The target is a DUF4426 domain-containing protein from Aliikangiella.

Target sequence: MIGFNSKLFHLSQYSRRFLLIITSIIAAFSFTTSANEHTVGDVTVNYNALSAAMIPAEVASQYGITRSGRTGIVNIAVSKSGEPVIANIFGHGKNLAGQLKELAFKEIKEEKAIYYIATFTFRDGEKLIFDLQVQAEKKGILIPVKFKQQLYTQ

Starting nanobody, numbered sequentially along the chain: QVQLQESGGGLVQAGSSLRLACAATGSTSSLYQMGWYRQAPGKQRGMVAIINDEGVATYADSVKGRFTISRDNAKNTVYLQMNSLKPEDTATYYCHAISINKNSGRQSVRHYWGQGTQVTVSS

This is the structural model for those sequences.
């Protein structure tokens, strides 16, 4: 039973740090007054794209994210009737020249949150268009989510 | 390969109704979702209504209560009944379809678009 407490302490420590990062991403997302939020029916999709350099080294290492200034992250959270849900996420990014940014989303499940993170490479000042289809609970309709983001290596 | 052909657009007075149809031909057995998007001059193309192969539908807020999407899977055709039309509904209406490919052990989607049909609503 003692080893169980040790494992719980470690999980709590990582969860608090990850929660702080996710809260910071969500807060920055919510700072723009429902910008980066798309609601269709009872499903809400929160989305953002940012430089991976903004992720703390411990979290990036835990989830295999390269913290290069040339690495970008797409972060997606899906809720249904206010509750976090798993989802399928299809789609890609592209720049203005039409060059594709392939996105392989990894599910990150925490006790009170579910996030999807995909990484891509970018050049300083690149304007990106993300064109996604989001399927809450991996069933039902595909919700279109399209957004633009300009990213900088600094 | 799937081809989509829209019909039913036109010029109507505000308050009128129109019914759009979109027939899909080709490799249609894998079509999961069909729907209608619209684009007015100078605007981005936006979702109007979507419906999956089980008949589950959702609508943009601006058309709820006025527009109804329906689907005839036997004819591979999707319909948009547009009632109480407003000048703000003036746009090119595009049929859209999605197929889902699961054969490779990775899920992927393929998108199909029609050429569009014009709807003009005069005041």
């Amino acid at each position: 039973m003692i080893g169980f407490n040790s494992k719980l302490f470690h999980l709590s420590q990582y969860s608090r740090r990850f929660l702080l990062i996710i809260t910071s991403i969500i807060a920055a997302f919510s700072f723009t007054t429902s910008a980066n939020e798309h609601t269709v029916g009872d499903v809400t999709v929160n989305y953002n794209a940012l430089s991976a350099a903004m992720i703390p080294a411990e979290v990036a290492s835990q989830y295999g994210i390269t913290r290069s200034g040339r690495t970008g992250i797409v972060n997606i959270a899906v809720s249904k009737s206010g509750e976090p849900v798993i989802a399928n996420i299809f789609g890609h990014g592209k720049n203005l020249a039409g060059q594709l940014k392939e996105l392989a989303f990894k599910e990150i499940k925490e006790e009170k949150a579910i996030y999807y993170i995909a990484t891509f490479t970018f050049r300083d000042g690149e304007k990106l268009i993300f064109d996604l289809q989001v399927q809450a609970e991996k069933k039902g309709i595909l919700i279109p989510v399209k957004f633009k983001q300009q990213l900088y290596t600094q | 390969q799937v081809q989509l052909q829209e019909s039913g657009g036109g010029l109507v007075q505000a308050g009128s109704s129109l019914r759009l149809a979109c027939a899909a031909t080709g490799s249609t057995s894998s079509l999961y979702q069909m729907g209608w998007y619209r684009q007015a001059p100078g605007k981005q193309r936006g979702m109007v209504a979507i419906i999956n192969d089980e008949g589950v539908a959702t609508y943009a807020d601006s058309v709820k209560g006025r527009f109804t999407i329906s689907r005839d899977n036997a004819k591979n055709t999707v319909y948009l009944q547009m009632n109480s039309l407003k000048p703000e509904d003036t746009a090119t209406y595009y049929c859209h379809a999605i197929s889902i490919n699961k054969n490779s052990g990775r899920q992927s989607v393929r998108h199909y678009w029609g050429q569009g049909t014009q709807v003009t609503v005069s005041s």

All structures and binding effects described here were predicted by computation, and none is an experimental finding.

## Positions 58 and 111

The first variant changed the nanobody's threonine 58 to serine and histidine 111 to threonine, and predicted binding stayed about the same. In CDR2, Thr58 had rested against the target's Val40 and Ile141, which serine only grazed. In CDR3, Thr111 lost the histidine's contact with target Gln133. Neither contact seemed essential, and the starting design remained the reference, the design on which new swaps were made.

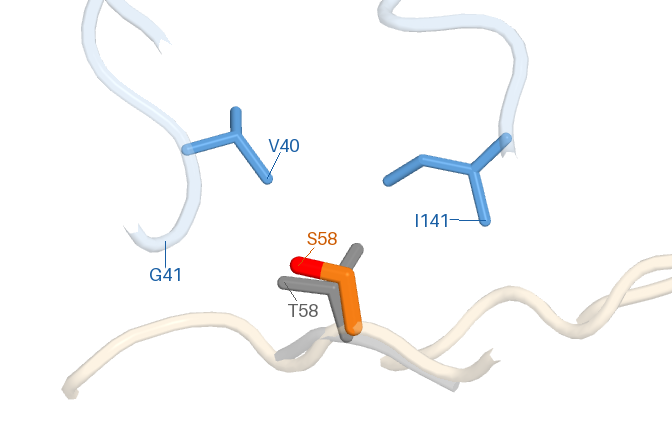
Threonine 58 to serine beside Val40, Gly41 and Ile141, with the old side chain gray, the new one orange and target residues blue. Dashes in these pictures mark polar contacts in a single prediction; the text counts only contacts that most of the models share.

## Position 100

Swapping isoleucine 100 to leucine in CDR3 left the modelled interaction about as strong as before. Isoleucine had no stable partner, whereas leucine reached the target's Phe90. Elsewhere, binder Gln33 gained contact with target Ile141, and binder Met47 lost target Pro144. The swap was not kept.

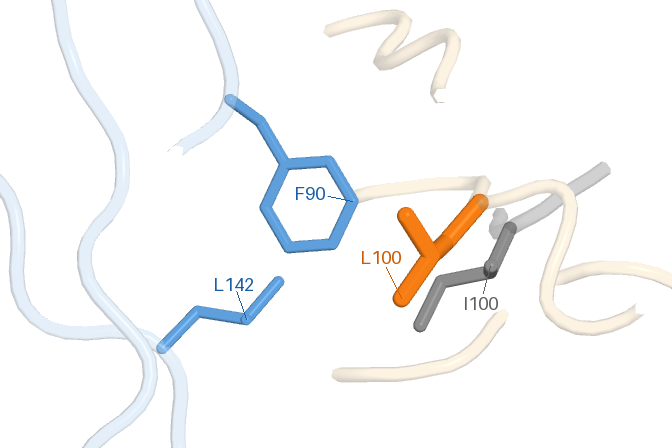
Isoleucine 100 to leucine, with target Phe90 and Leu142.

## Positions 107 and 108

With glutamine 107 to isoleucine and serine 108 to asparagine, both in CDR3, the modelled interface deteriorated sharply. The original residues had only brushed the target, both at Phe90 and Gln107 also at Asn88. The variant could not be placed reliably on the target and was dropped. Such light contacts do not explain so large a loss.

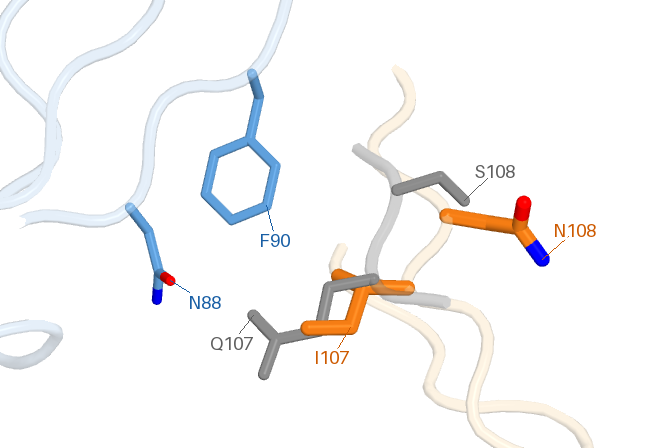
Glutamine 107 to isoleucine and serine 108 to asparagine, with target Asn88 and Phe90.

## Position 50

Changing isoleucine 50 to proline in CDR2 made little difference to predicted binding. Proline still lay against the target's Ile141. The binder's Asn52 and Val56 let go of that residue while its Gln33 picked it up, so losses and gains may have balanced. The reference stood.

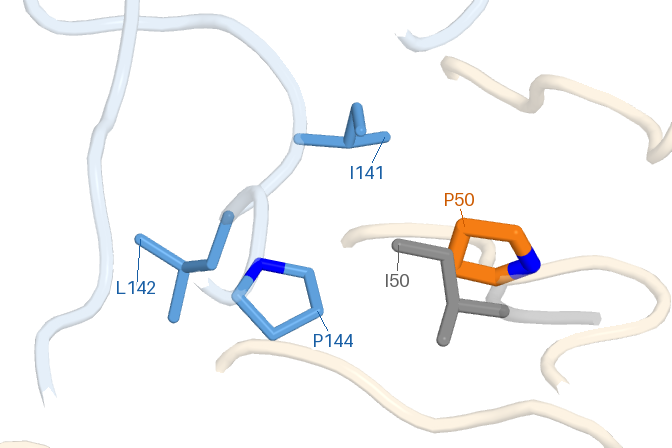
Isoleucine 50 to proline, with target Ile141, Leu142 and Pro144.

## Positions 32 and 108

Tyrosine 32 to arginine in CDR1, paired with serine 108 to histidine, left the strength of the modelled interaction essentially unchanged. Tyr32 had hydrogen-bonded to the target's Gln135 and the backbone of Gly140, and had leaned on Leu142. Arginine kept only glancing contacts, and His108 found no lasting partner.

The nanobody shifted, however, and its Asn52 formed hydrogen bonds to the target backbone at Lys139 and Gly140. These may have compensated for the lost ones. Neither swap was retained.

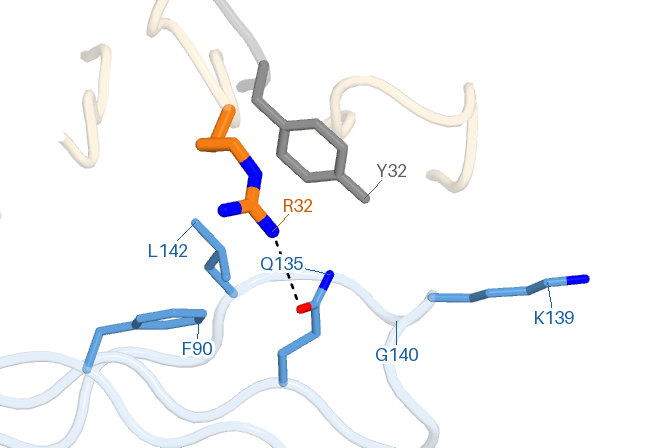
Tyrosine 32 to arginine, with target Phe90, Gln135, Lys139, Gly140 and Leu142.

## Position 109

Predicted binding was weaker after swapping valine 109 to tyrosine in CDR3. Valine had touched only the target's Phe90, while tyrosine also reached Gly91, Asp131, Leu132 and Gln133 and hydrogen-bonded to Asp131. But the nanobody moved. Despite other new contacts, its Met47 lost target Pro144, and its Asn52 and Val56 lost target Ile141. Accommodating the ring may have cost more than it brought, and valine stayed.

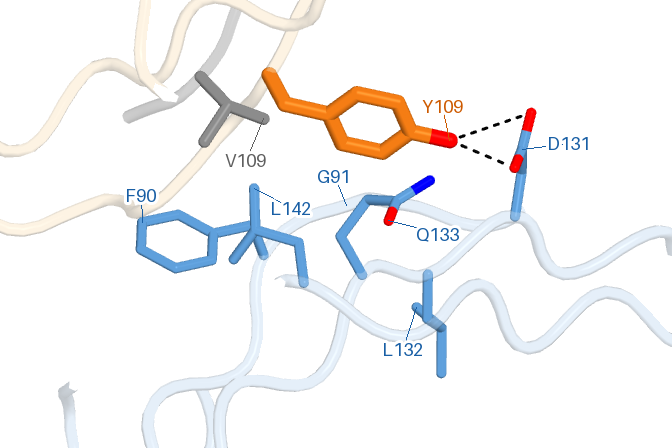
Valine 109 to tyrosine, with target Phe90, Gly91, Asp131, Leu132, Gln133 and Leu142.

## Position 109 revisited

When the swap was valine 109 to tryptophan, the modelled interaction also got weaker. Tryptophan met the target's Phe90, as valine had, and added no partners. The contacts do not explain the loss, though the two rejected aromatics suggest that large rings fit poorly here.

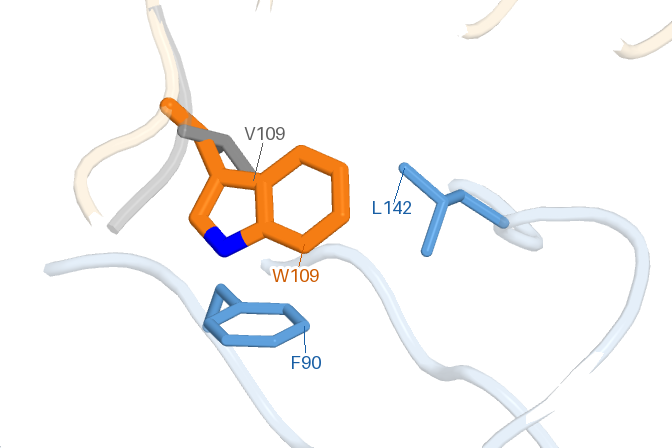
Valine 109 to tryptophan, with target Phe90 and Leu142.

## Position 107

Changing glutamine 107 to glutamate left predicted binding roughly level. Glutamate settled against the target's Phe90, which glutamine had only skimmed, but a charged side chain probably gains little from a nonpolar ring. The starting design was still the reference.

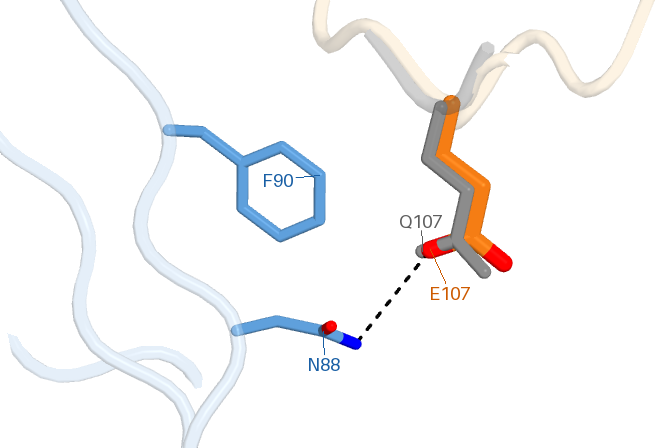
Glutamine 107 to glutamate, with target Asn88 and Phe90.

## Position 100 revisited

With isoleucine 100 to methionine, the modelled interface improved. Where isoleucine had made no consistent contact, methionine touched both Phe90 and Leu142 of the target, although binder Met47 lost target Pro144. Leucine at this position had reached only Phe90, so methionine's longer, flexible, nonpolar chain probably helped by extending to Leu142. This variant became the reference.

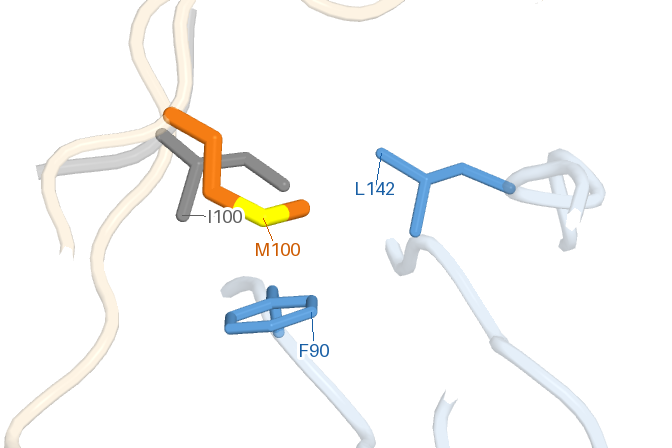
Isoleucine 100 to methionine, with target Phe90 and Leu142.

## Positions 56 and 109

Valine 56 to aspartate in CDR2 came together with valine 109 to leucine, and predicted binding was stronger. Asp56 kept valine's contact with the target's Ile141. Leu109 held on to target Phe90 and added Gln133 and Leu142. Meanwhile, binder Met47 regained target Pro144, and binder Met100 gave up Phe90.

Leucine plausibly offered extra reach without the bulk of a ring, but neither swap was tested alone. Both went into the new reference.

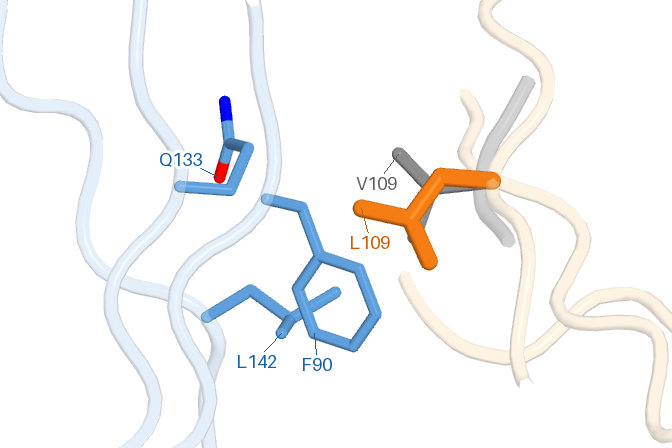
Valine 109 to leucine, with target Phe90, Gln133 and Leu142.

## Positions 58 and 100

Combining threonine 58 to phenylalanine with methionine 100 to glutamate made the modelled interaction weaker. Phe58 kept the target's Val40 but lost Ile141, and Glu100 no longer reached target Leu142. A carboxylate is a poor partner for leucine, which may account for the result, though the ring at 58 could also have contributed. Both swaps were discarded.

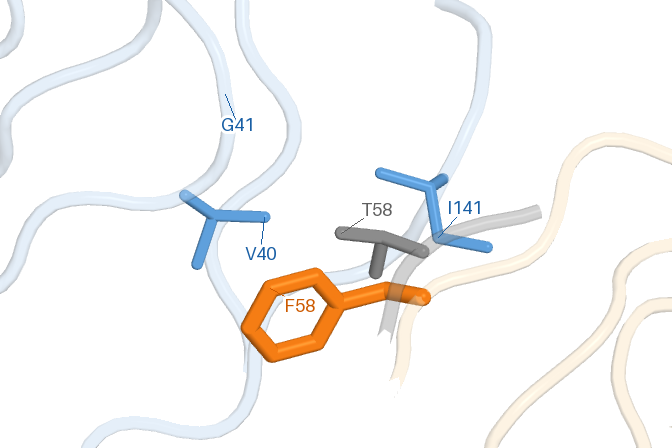
Threonine 58 to phenylalanine, with target Val40, Gly41 and Ile141.

## Positions 58 and 107

Threonine 58 to alanine and glutamine 107 to leucine together made the modelled interaction stronger. Alanine only grazed the target's Val40 and Ile141, where threonine had sat firmly. Gln107 lay against target Phe90 in the current reference, and leucine kept that contact.

A nonpolar side chain may suit the ring better than glutamine or glutamate. Shape or context probably mattered too, since the earlier pair containing Ile107 had fared badly, and a benefit from Ala58 cannot be excluded. The reference took on both swaps.

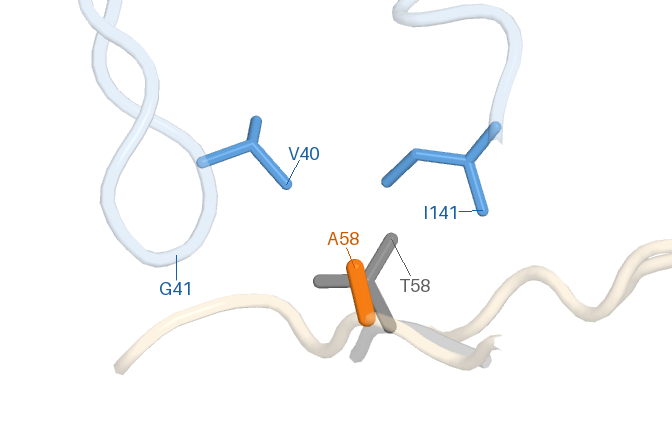
Threonine 58 to alanine, with target Val40, Gly41 and Ile141.

## Positions 29 and 103

After serine 29 to phenylalanine in CDR1 and asparagine 103 to arginine in CDR3, the modelled interface deteriorated. Neither position held on to the target before or after. Yet the binder's Tyr32 lost its hydrogen bonds to target Gln135 and Gly140, along with its contact with Leu142. The swaps may have disturbed the loop that positions this tyrosine, and they were not kept.

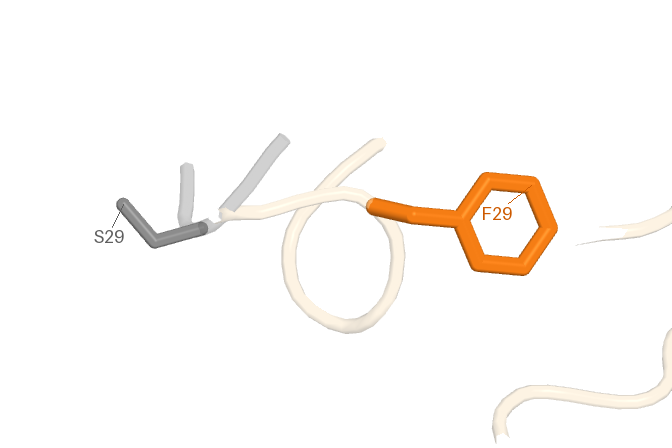
Serine 29 to phenylalanine, with the old binder laid onto the new pose and no target residue close enough to draw.

## Positions 32 and 98

With tyrosine 32 to phenylalanine and, in CDR3, isoleucine 98 to leucine, predicted binding was far weaker. Both new residues still touched the target's Leu142. Lacking a hydroxyl, however, Phe32 lost the hydrogen bonds to target Gln135 and Gly140, while Leu98 lost target Gln133. Unlike in the Arg32 variant, no replacement bonds appeared. That may explain the drop, although either swap could have contributed. The reference was unchanged.

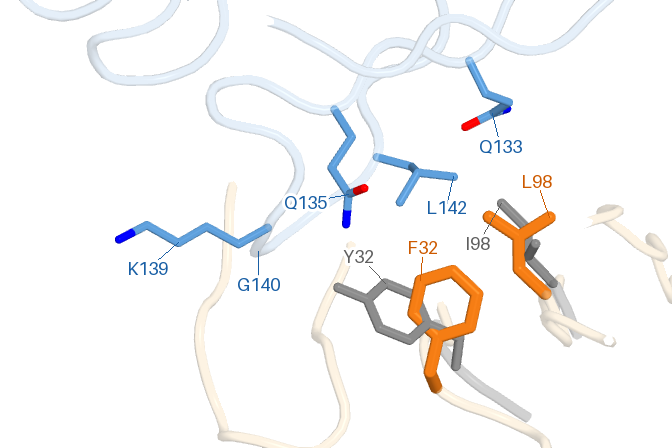
Tyrosine 32 to phenylalanine and isoleucine 98 to leucine, with target Gln133, Gln135, Lys139, Gly140 and Leu142.

## Positions 56 and 98

Aspartate 56 to phenylalanine, alongside isoleucine 98 to valine, gave a weaker modelled interaction. Phe56 pressed against the target's Ile141, which Asp56 by then only brushed. The shorter Val98 kept target Leu142 but lost Gln133, just as Leu98 had. This hints that isoleucine's shape mattered, though neither replacement was tried alone. The variant was set aside.

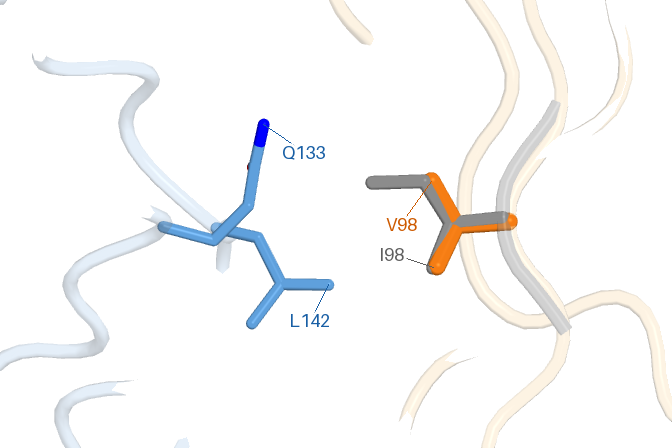
Isoleucine 98 to valine, with target Gln133 and Leu142.

## The resulting design

The best design carried valine 56 to aspartate, threonine 58 to alanine, isoleucine 100 to methionine, glutamine 107 to leucine and valine 109 to leucine. Its predicted binding was far stronger than the starting nanobody's, and its interface was modelled with confidence.

Final sequence: QVQLQESGGGLVQAGSSLRLACAATGSTSSLYQMGWYRQAPGKQRGMVAIINDEGDAAYADSVKGRFTISRDNAKNTVYLQMNSLKPEDTATYYCHAISMNKNSGRLSLRHYWGQGTQVTVSS

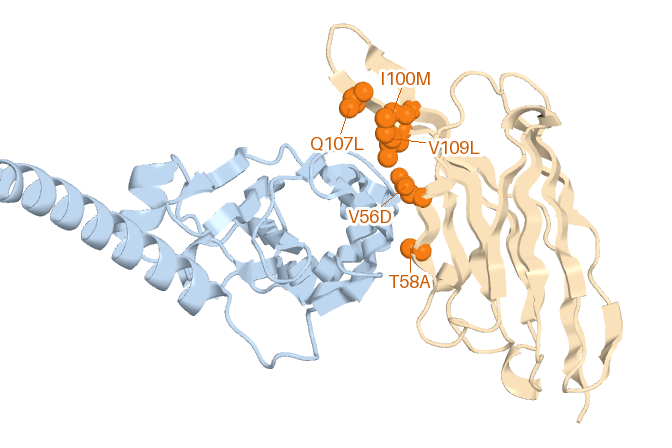
The whole final complex, with the target pale blue, the binder pale orange and side chains that differ from the start as orange spheres.

## What this target wants

The predictions favored nonpolar, nonaromatic CDR3 side chains over the target's Phe90, Gln133 and Leu142. The binder's Met100 reached Leu142, Leu107 covered Phe90, Ile98 touched Gln133 and Leu142, and Leu109 spanned the patch.

They also favored hydrogen bonds in and near the target's Gly140 loop, from binder Tyr32 to Gln135 and the Gly140 backbone, and from binder Gln33 to the Leu142 backbone. Around these, the binder's Ile50 and Asn52 met target Ile141, and its framework residues Tyr37 and Met47 met target Pro144. A small side chain sufficed at binder position 58.

The models argued against large aromatics at binder position 109, even when they added contacts. Paired swaps suggested, less firmly, avoiding a negative charge at 100, a replacement for Ile98, or any change that removes Tyr32's hydrogen bonds without supplying others.